Engineer: The target is an RNA helicase from Gammaproteobacteria, possibly only one domain of it. Give me the sequences first.

Analyst: Target: MDVKSLAAWMQLELEKQGCLYQDDVVDHAIKSCAEELLRENADGNQVIGRNTLDEFKKLNSETVVWVRPDKYWRFRVPEDEEGRDARG
Starting nanobody: QVQLQESGGGLVQAGGSLRLSCAASGNVSSILITGWYRQAPGKERELVASIDLLDTTDYADSVKGRFTISRDNAKNTVYLQMNSLKPEDTAVYYCAAILPGQGLIDIDDESNYNYWGQGTQVTVSS

A model of the two together, with the target as the first chain:
């Protein structure tokens, strides 16, 4: 599994479920023997690497937001502020 | 914009084989799922097979073991290999594509498909 394949999986899962938690992406990467696509954040937790996030953004442009408090992606709603980040 | 062009249809005797091709052009990098549908005279259009960006496939029960969907990314073409054809496989076969932004995709729901080809006739004689 490479950067583009993980990003494709993320988009497909988001389209199927309506939401996508980063923890589930990390779990999928580990189960797919693709831990090199992960990085460690400042708190010592495994998260998705920036290259994968960049590819994921190409697939969904402005239609998807990252919900910081709960650490998941969902589709944008009219109430969301501009940009890719949402407060919940 | 995406354009889809089917080819490979025709007349074949029962037990024979055909390979359908669906060539995509335009903004092809945005296609998430390609599906093959078919419509026999007097019947509803039904999903036959689908393939996603990760090569995950799905098949209608009526074609499992006989049909194989595959993709050649270098040619932007999806194939449907149809073996052991039966007269009941006679139909117009359509290629269709799902693009991002649907949410809660159902591959059996025709309204989820953003682009459709014009169809290619497959006729299986007994």
């Amino acid at each position: 599994m490479d950067v583009k394949s993980l990003a494709a999986w993320m988009q497909l899962e988001l389209e199927k479920q309506g939401c996508l938690y980063q923890d589930d992406v990390v779990d999928h990467a580990i189960k797919s023997c693709a831990e090199e696509l992960l990085r460690e954040n400042a708190d010592g937790n495994q998260v998705i690497g920036r290259n994968t996030l960049d590819e994921f953004k190409k697939l969904n442009s402005e239609t998807v937001v990252w919900v910081r408090p709960d650490k998941y992606w969902r589709f944008r709603v009219p109430e969301d502020e501009e940009g890719r980040d949402a407060r919940g | 914009q995406v354009q889809l062009q089917e080819s490979g249809g025709g007349l074949v005797q029962a037990g024979g084989s055909l390979r359908l091709s669906c060539a995509a052009s335009g903004n092809v990098s945005s296609i998430l799922i390609t599906g093959w549908y078919r419509q026999a005279p007097g019947k509803e259009r039904e999903l036959v097979a689908s393939i996603d960006l990760l090569d995950t496939t799905d098949y209608a029960d009526s074609v499992k073991g006989r049909f194989t969907i595959s993709r050649d990314n270098a040619k932007n073409t999806v194939y449907l290999q149809m073996n052991s054809l039966k007269p009941e496989d006679t139909a117009v076969y359509y290629c269709a594509a799902i693009l991002p932004g649907q949410g809660l995709i159902d591959i059996d729901d025709e309204s989820n498909y953003n682009y459709w080809g014009q169809g290619t006739q497959v006729t299986v004689s007994s």
Every structure and every binding outcome here is computed from a model, not measured.

Engineer: The first mutant makes one swap in the binder's CDR3, Pro100 to Leu, counting residues straight along the chain. How does it compare with the starting design?

Analyst: It is expected to be a stronger binder, so Leu100 is carried forward. Pro100 makes only slight contact with the target's Gln11, Glu15 and Leu59, while Leu100 sits firmly against Gln11 and Leu59. The likely reason is a larger greasy side chain meeting a greasy neighbor in Leu59. Nearby, the binder's Leu32 now touches the target's Leu12 as well as Glu15, and Ile105 reaches Lys16.

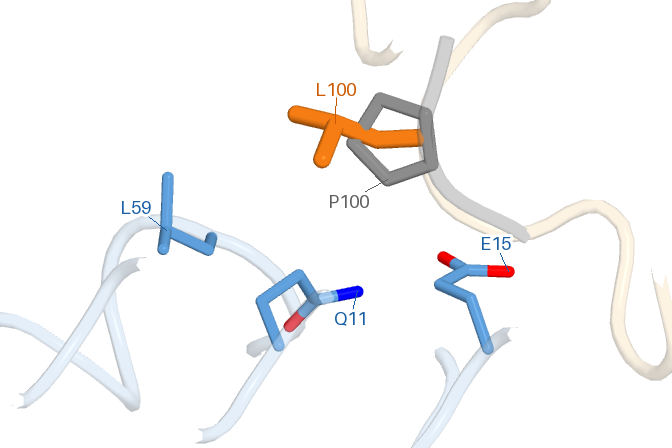
Pro100 to Leu, with the old side chain in gray, the new one in orange and the target's Gln11, Glu15 and Leu59 in blue. The close-ups each come from a single predicted structure, whose polar contacts are dashed; some don't hold up in repeat predictions, and the text doesn't count them.

Engineer: Next is Ile98 to Pro, also in CDR3.

Analyst: Predicted binding is much weaker, and Ile98 stays. This residue has no steady contact with the target, and the mutant gives no pose reliable enough to read. The contacts therefore don't explain the loss; proline's rigid ring may disturb the loop's shape.

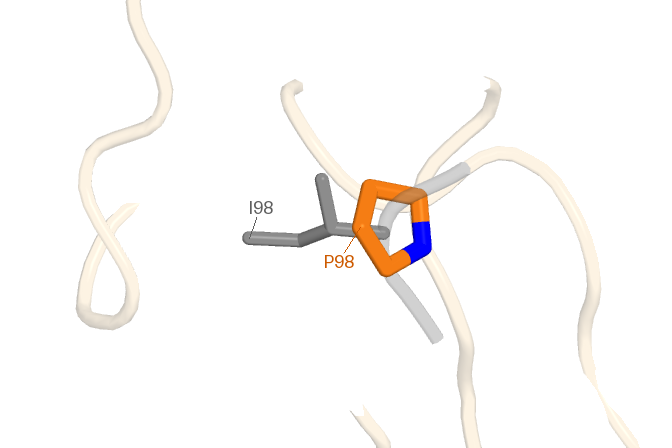
Ile98 to Pro, with no target residue close enough to be drawn.

Engineer: The next mutant has two swaps: Leu32 to Met in CDR1 and Asp52 to Gly in CDR2.

Analyst: The pair is predicted to impair binding badly, so neither is kept. In the best design so far, Leu32 lies against the target's Leu12 and Glu15, and Asp52 touches Leu12. The mutant's pose is too uncertain to show what replaces those contacts. Glycine removes a charged side chain altogether, which may hurt, but this mutant can't divide the blame.

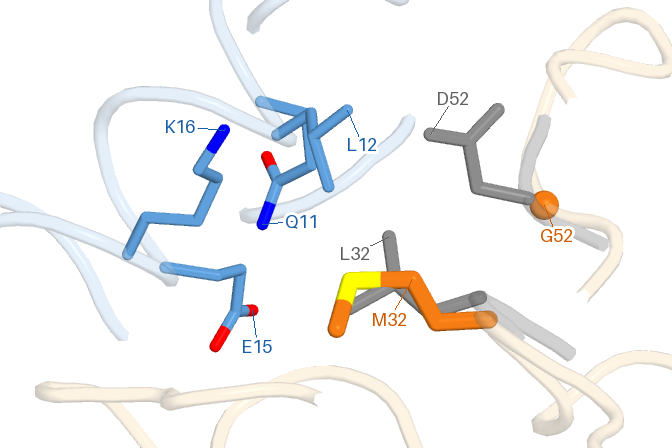
Leu32 to Met and Asp52 to Gly, near the target's Gln11, Leu12, Glu15 and Lys16.

Engineer: Now Leu32 to Thr, on its own.

Analyst: This mutant is expected to be a much weaker binder, and Leu32 remains. With a single swap, the loss belongs to this position. Leucine covers the target's Leu12 and Glu15; threonine is smaller, so it probably fills that space less well, though its own contacts can't be read with any trust.

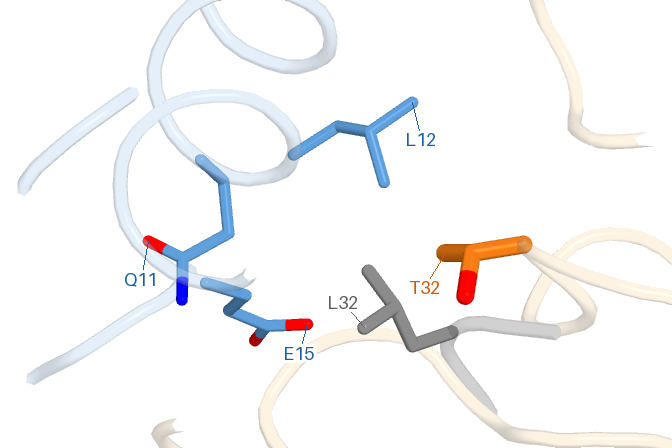
Leu32 to Thr, near the target's Gln11, Leu12 and Glu15.

Engineer: What about Ile105 to Leu in CDR3?

Analyst: It is predicted to improve binding, and Leu105 joins Leu100 in the best design so far. Both side chains rest on the target's Glu15 and Lys16, and the backbone at 105 keeps its hydrogen bond with the backbone of Glu15. What changes is next door: residue 104 gains a backbone hydrogen bond with Glu15 and lets go of the target's Gln17. That added bond may account for the gain.

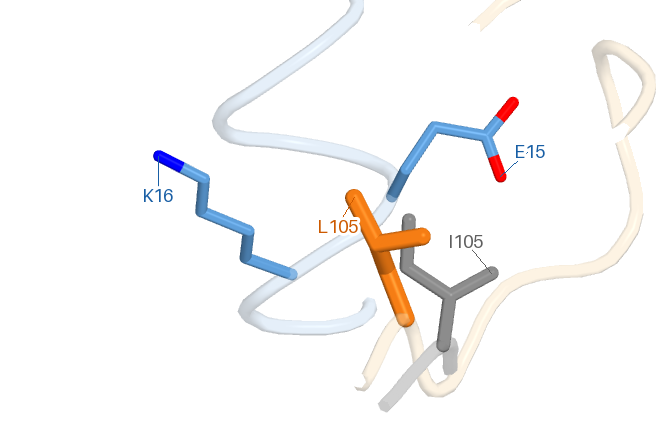
Ile105 to Leu, beside the target's Glu15 and Lys16.

Engineer: Two swaps again: Leu54 to Pro in CDR2 and Leu105 to Val in CDR3.

Analyst: Together they are predicted to bind much more weakly, so both leucines stay. Leu54 nestles among the target's Ser5, Ala8, Trp9 and Leu12; Pro54 loses Ser5. Val105 keeps its backbone bond and its contact with Glu15 but no longer reaches Lys16, as might be expected of a shorter side chain. New touches from the binder's Ile33 to Leu12 and Leu53 to Leu59 don't make up for this, and the two swaps can't be judged separately.

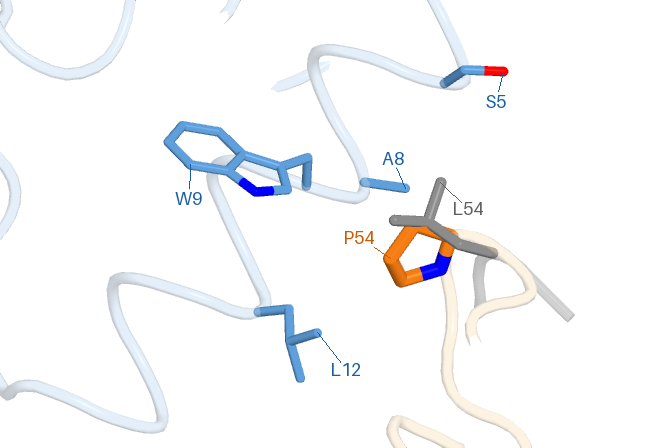
Leu54 to Pro, among the target's Ser5, Ala8, Trp9 and Leu12.

Engineer: Back to CDR1, with Leu32 to Val.

Analyst: Predicted binding is much weaker, and the swap is dropped. Valine is greasy, like the leucine that covers the target's Leu12 and Glu15, so greasiness alone doesn't seem to be enough. It is also smaller, as threonine is, which suggests that size matters here. The mutant's own pose is too unsure to confirm it.

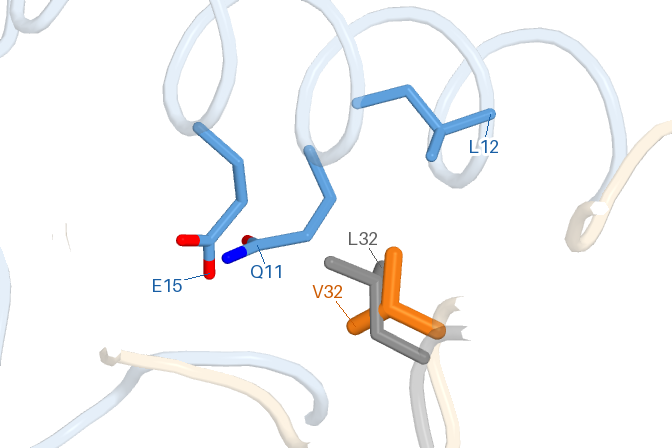
Leu32 to Val, near the target's Gln11, Leu12 and Glu15.

Engineer: The next mutant pairs Gly103 to Leu with Leu104 to Tyr, neighbors in CDR3.

Analyst: The pair is expected to be a much weaker binder; neither is carried forward. Gly103 offers a backbone hydrogen bond to the target's Glu15. Leu103 gives that up and leans on Phe75 instead. Tyr104 keeps its own backbone bond with Glu15 and adds contacts with Gln17 and Gly18. More contact, then, doesn't bring better predicted binding, and the lost bond at 103 is one plausible cause.

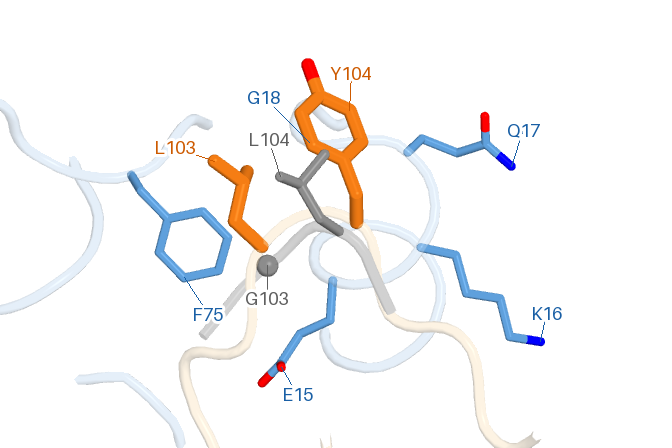
Gly103 to Leu and Leu104 to Tyr, near the target's Glu15, Lys16, Gln17, Gly18 and Phe75.

Engineer: And Gly103 to Ala alone?

Analyst: It is predicted to impair binding severely, so Gly103 stays. Alanine adds only a methyl group, yet the backbone hydrogen bond to the target's Glu15 disappears and the new side chain touches Phe75. It seems that even a very small side chain is too much at this spot.

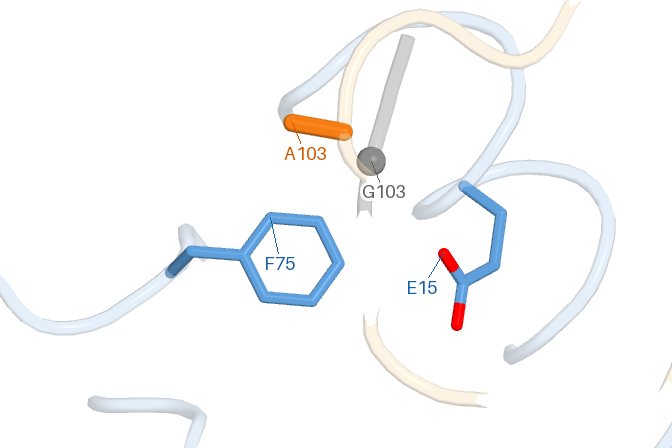
Gly103 to Ala, near the target's Glu15 and Phe75.

Engineer: Another double: Leu54 to Lys in CDR2 and Gly103 to Tyr in CDR3.

Analyst: Predicted binding drops sharply, and both swaps are set aside. Leu54 occupies a largely greasy patch of the target, formed by Ser5, Ala8, Trp9 and Leu12, where a charged lysine is probably a poor match. Gly103 loses its small size as well. No trustworthy pose exists for the mutant, and the two effects can't be separated.

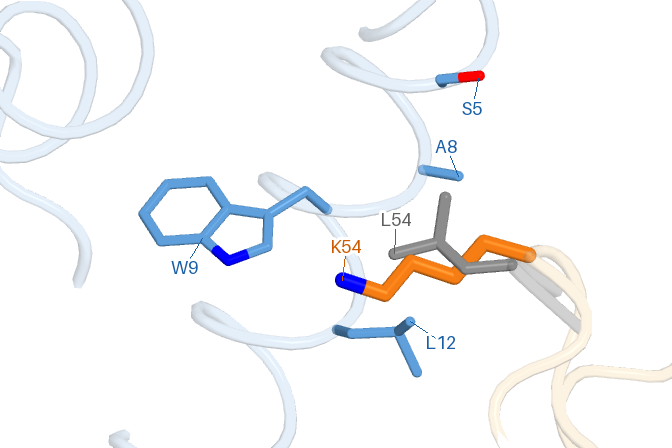
Leu54 to Lys, laid onto the earlier design's pose, with the target's Ser5, Ala8, Trp9 and Leu12.

Engineer: Asp52 to Met, in CDR2, by itself?

Analyst: This one is predicted to bind much more weakly, so Asp52 is retained. Asp52 touches the target's Leu12, where a greasy methionine might look like an obvious fit. The prediction says otherwise. Losing the negative charge may be the problem, but the mutant's contacts can't be read reliably.

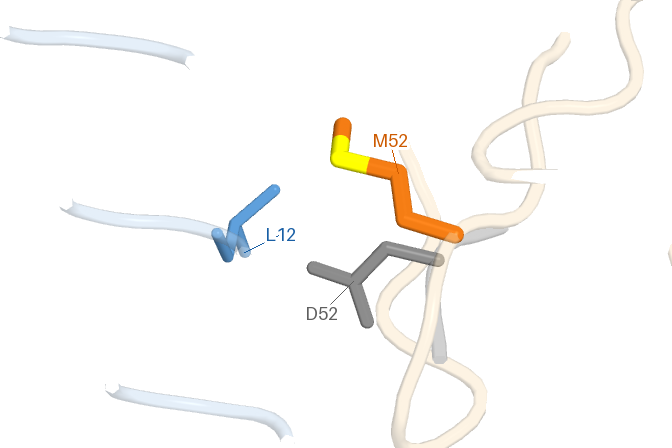
Asp52 to Met, near the target's Leu12.

Engineer: Next, Leu104 to Lys in CDR3.

Analyst: Predicted binding is about the same, and the best design so far keeps Leu104. Before and after, the residue's one steady link to the target is a backbone hydrogen bond with the backbone of Glu15. Since the side chain has no steady contact of its own, swapping grease for charge likely matters little.

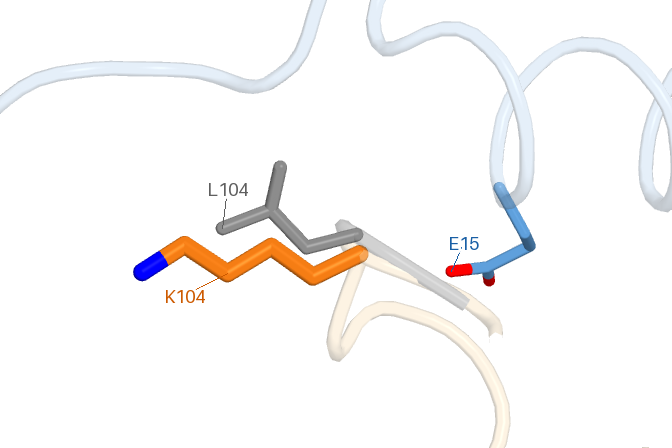
Leu104 to Lys, near the target's Glu15.

Engineer: The same position again, now Leu104 to Phe.

Analyst: Again there is next to no change in predicted binding, and Leu104 remains. The backbone bond with the target's Glu15 holds, and the aromatic ring finds no steady partner. The backbone appears to do the work here.

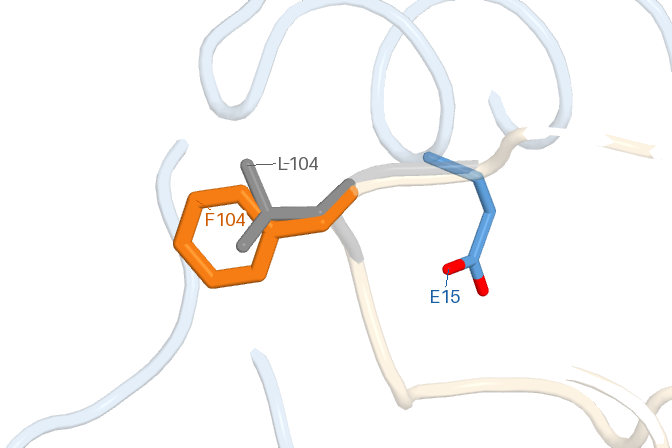
Leu104 to Phe, near the target's Glu15.

Engineer: Leu53 to Met, in CDR2?

Analyst: It is expected to be a much weaker binder, so Leu53 stays. Locally the swap looks harmless: Leu53 touches the target's Ala8, and Met53 touches both Ala8 and Leu12. The visible damage is in CDR3, where residues 103 and 104 both lose their backbone hydrogen bonds to Glu15. Those losses fit the outcome, though why a swap at 53 leads to them isn't clear.

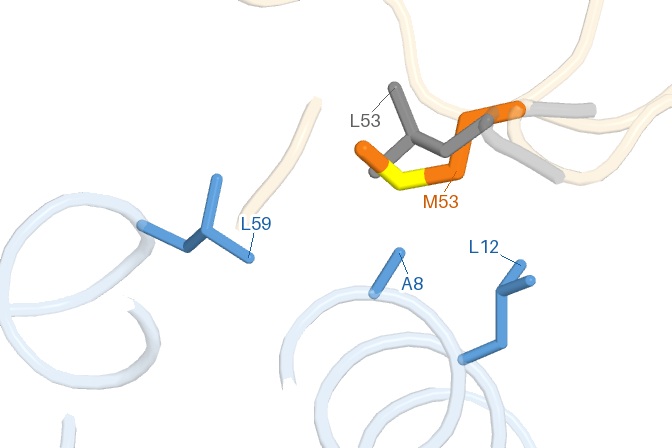
Leu53 to Met, near the target's Ala8, Leu12 and Leu59.

Engineer: Two swaps: Ile33 to Val in CDR1 and Asn114 to Lys in CDR3.

Analyst: The pair is predicted to bind more tightly, and both Val33 and Lys114 are carried forward. Neither position has a steady contact with the target before or after, so the contacts don't explain the gain, and it can't be assigned to either swap.

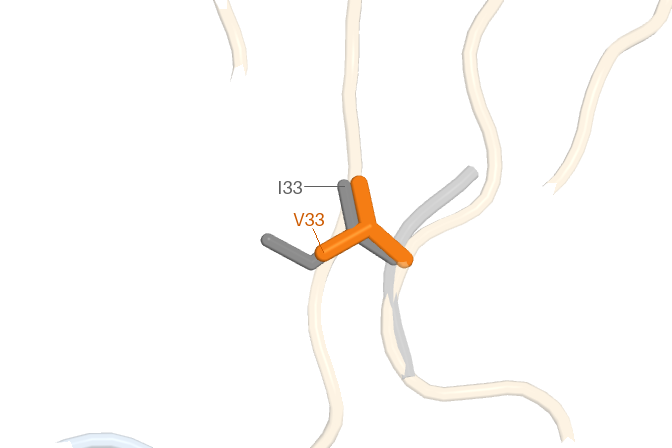
Ile33 to Val, with no target residue close enough to be drawn.

Engineer: Now Leu54 to Ala in CDR2 with Leu100 to Ile in CDR3.

Analyst: Together they are expected to make a weaker binder, so both leucines are kept. Ala54 holds on to the target's Ala8 but loses Ser5, Trp9 and Leu12, a likely result of its small size. Ile100 still touches Gln11 but gives up Leu59. The binder's Leu53 picks up Leu59, without rescuing the prediction. Either swap could be responsible.

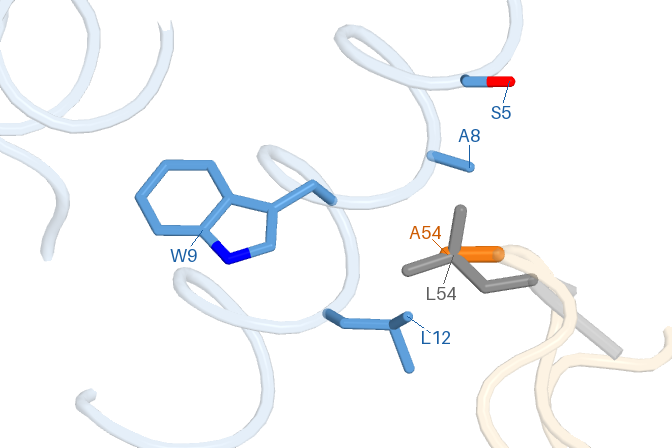
Leu54 to Ala, among the target's Ser5, Ala8, Trp9 and Leu12.

Engineer: Leu32 to Phe in CDR1, together with Leu105 to Lys in CDR3?

Analyst: The combination is predicted to impair binding heavily, and neither swap survives. Leu32 covers the target's Leu12 and Glu15; Leu105 covers Glu15 and Lys16. A lysine at 105 would bring positive charge close to the target's own Lys16, a possible source of repulsion. With no dependable pose, the share of each swap stays open.

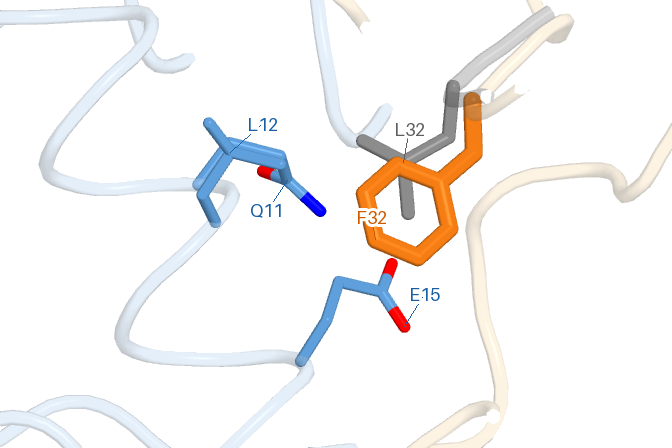
Leu32 to Phe, near the target's Gln11, Leu12 and Glu15.

Engineer: Asp52 to Val, in CDR2.

Analyst: Predicted binding is much weaker, and Asp52 stays put. Val52 still touches the target's Leu12, so that contact can't be what makes aspartate valuable. The loss of charge, shared with methionine, is a reasonable suspect. The binder's Leu100 also loses its hold on Leu59.

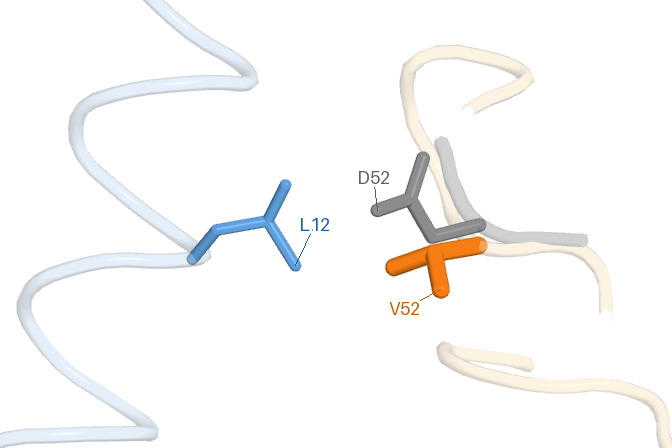
Asp52 to Val, near the target's Leu12.

Engineer: Asp58 to Asn in CDR2, plus Leu104 to Gly in CDR3?

Analyst: This mutant is expected to be a stronger binder, and Asn58 and Gly104 both enter the best design so far. Residue 58 has no steady target contact either way, and Gly104 keeps the same backbone bond with the target's Glu15 that Leu104 made. The contacts leave the improvement unexplained, and the swaps weren't separated.

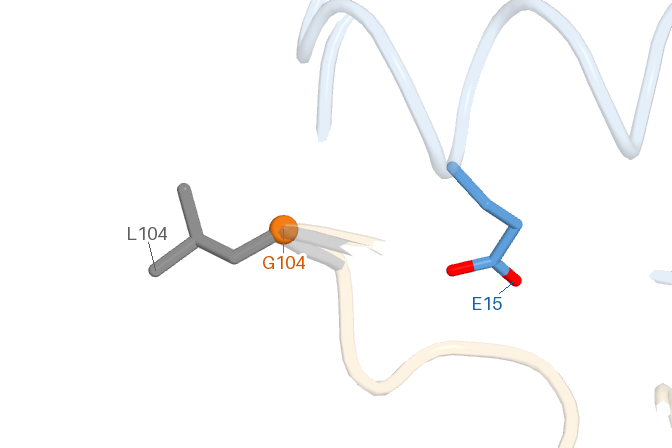
Leu104 to Gly, near the target's Glu15.

Engineer: Which design is the overall best?

Analyst: That last mutant, carrying Val33, Asn58, Leu100, Gly104, Leu105 and Lys114. It is predicted to bind far more tightly than the starting design.
Final design: QVQLQESGGGLVQAGGSLRLSCAASGNVSSILVTGWYRQAPGKERELVASIDLLDTTNYADSVKGRFTISRDNAKNTVYLQMNSLKPEDTAVYYCAAILLGQGGLDIDDESNYKYWGQGTQVTVSS

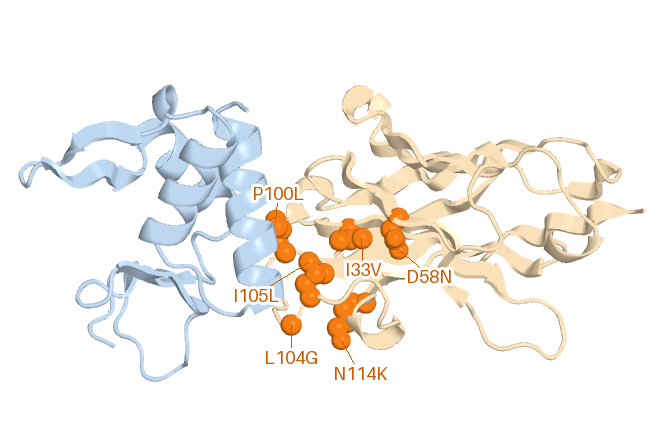
The whole final complex, with the target in pale blue, the binder in pale orange and the side chains that differ from the start as orange spheres.

Engineer: So what does this target want from a binder?

Analyst: The predictions favor a greasy CDR1 and CDR2 surface beside a CDR3 that runs its backbone along the target's Glu15.

Leucine is favored at 32, against the target's Leu12 and Glu15: threonine and valine each fail alone, and methionine and phenylalanine fail in company. Leucine is also favored at 53, where even methionine is costly. At 54 it fills the patch of Ser5, Ala8, Trp9 and Leu12; proline, lysine and alanine all appear in weaker mutants, but always beside a second swap. Keep aspartate at 52, since greasy replacements do badly there.

In CDR3, leucine at 100 beats proline by reaching Leu59, and leucine at 105 beats isoleucine beside Glu15 and Lys16. Residues 101 to 105 all hydrogen bond to Glu15 through their backbones. Position 103 needs glycine, as even alanine is predicted to be harmful. Position 104 tolerates lysine or phenylalanine, and glycine there is part of a winning pair. Avoid proline at 98.

The gains that came with the swaps at 33 and 114, and at 58 and 104, are worth keeping as pairs, with their causes left open.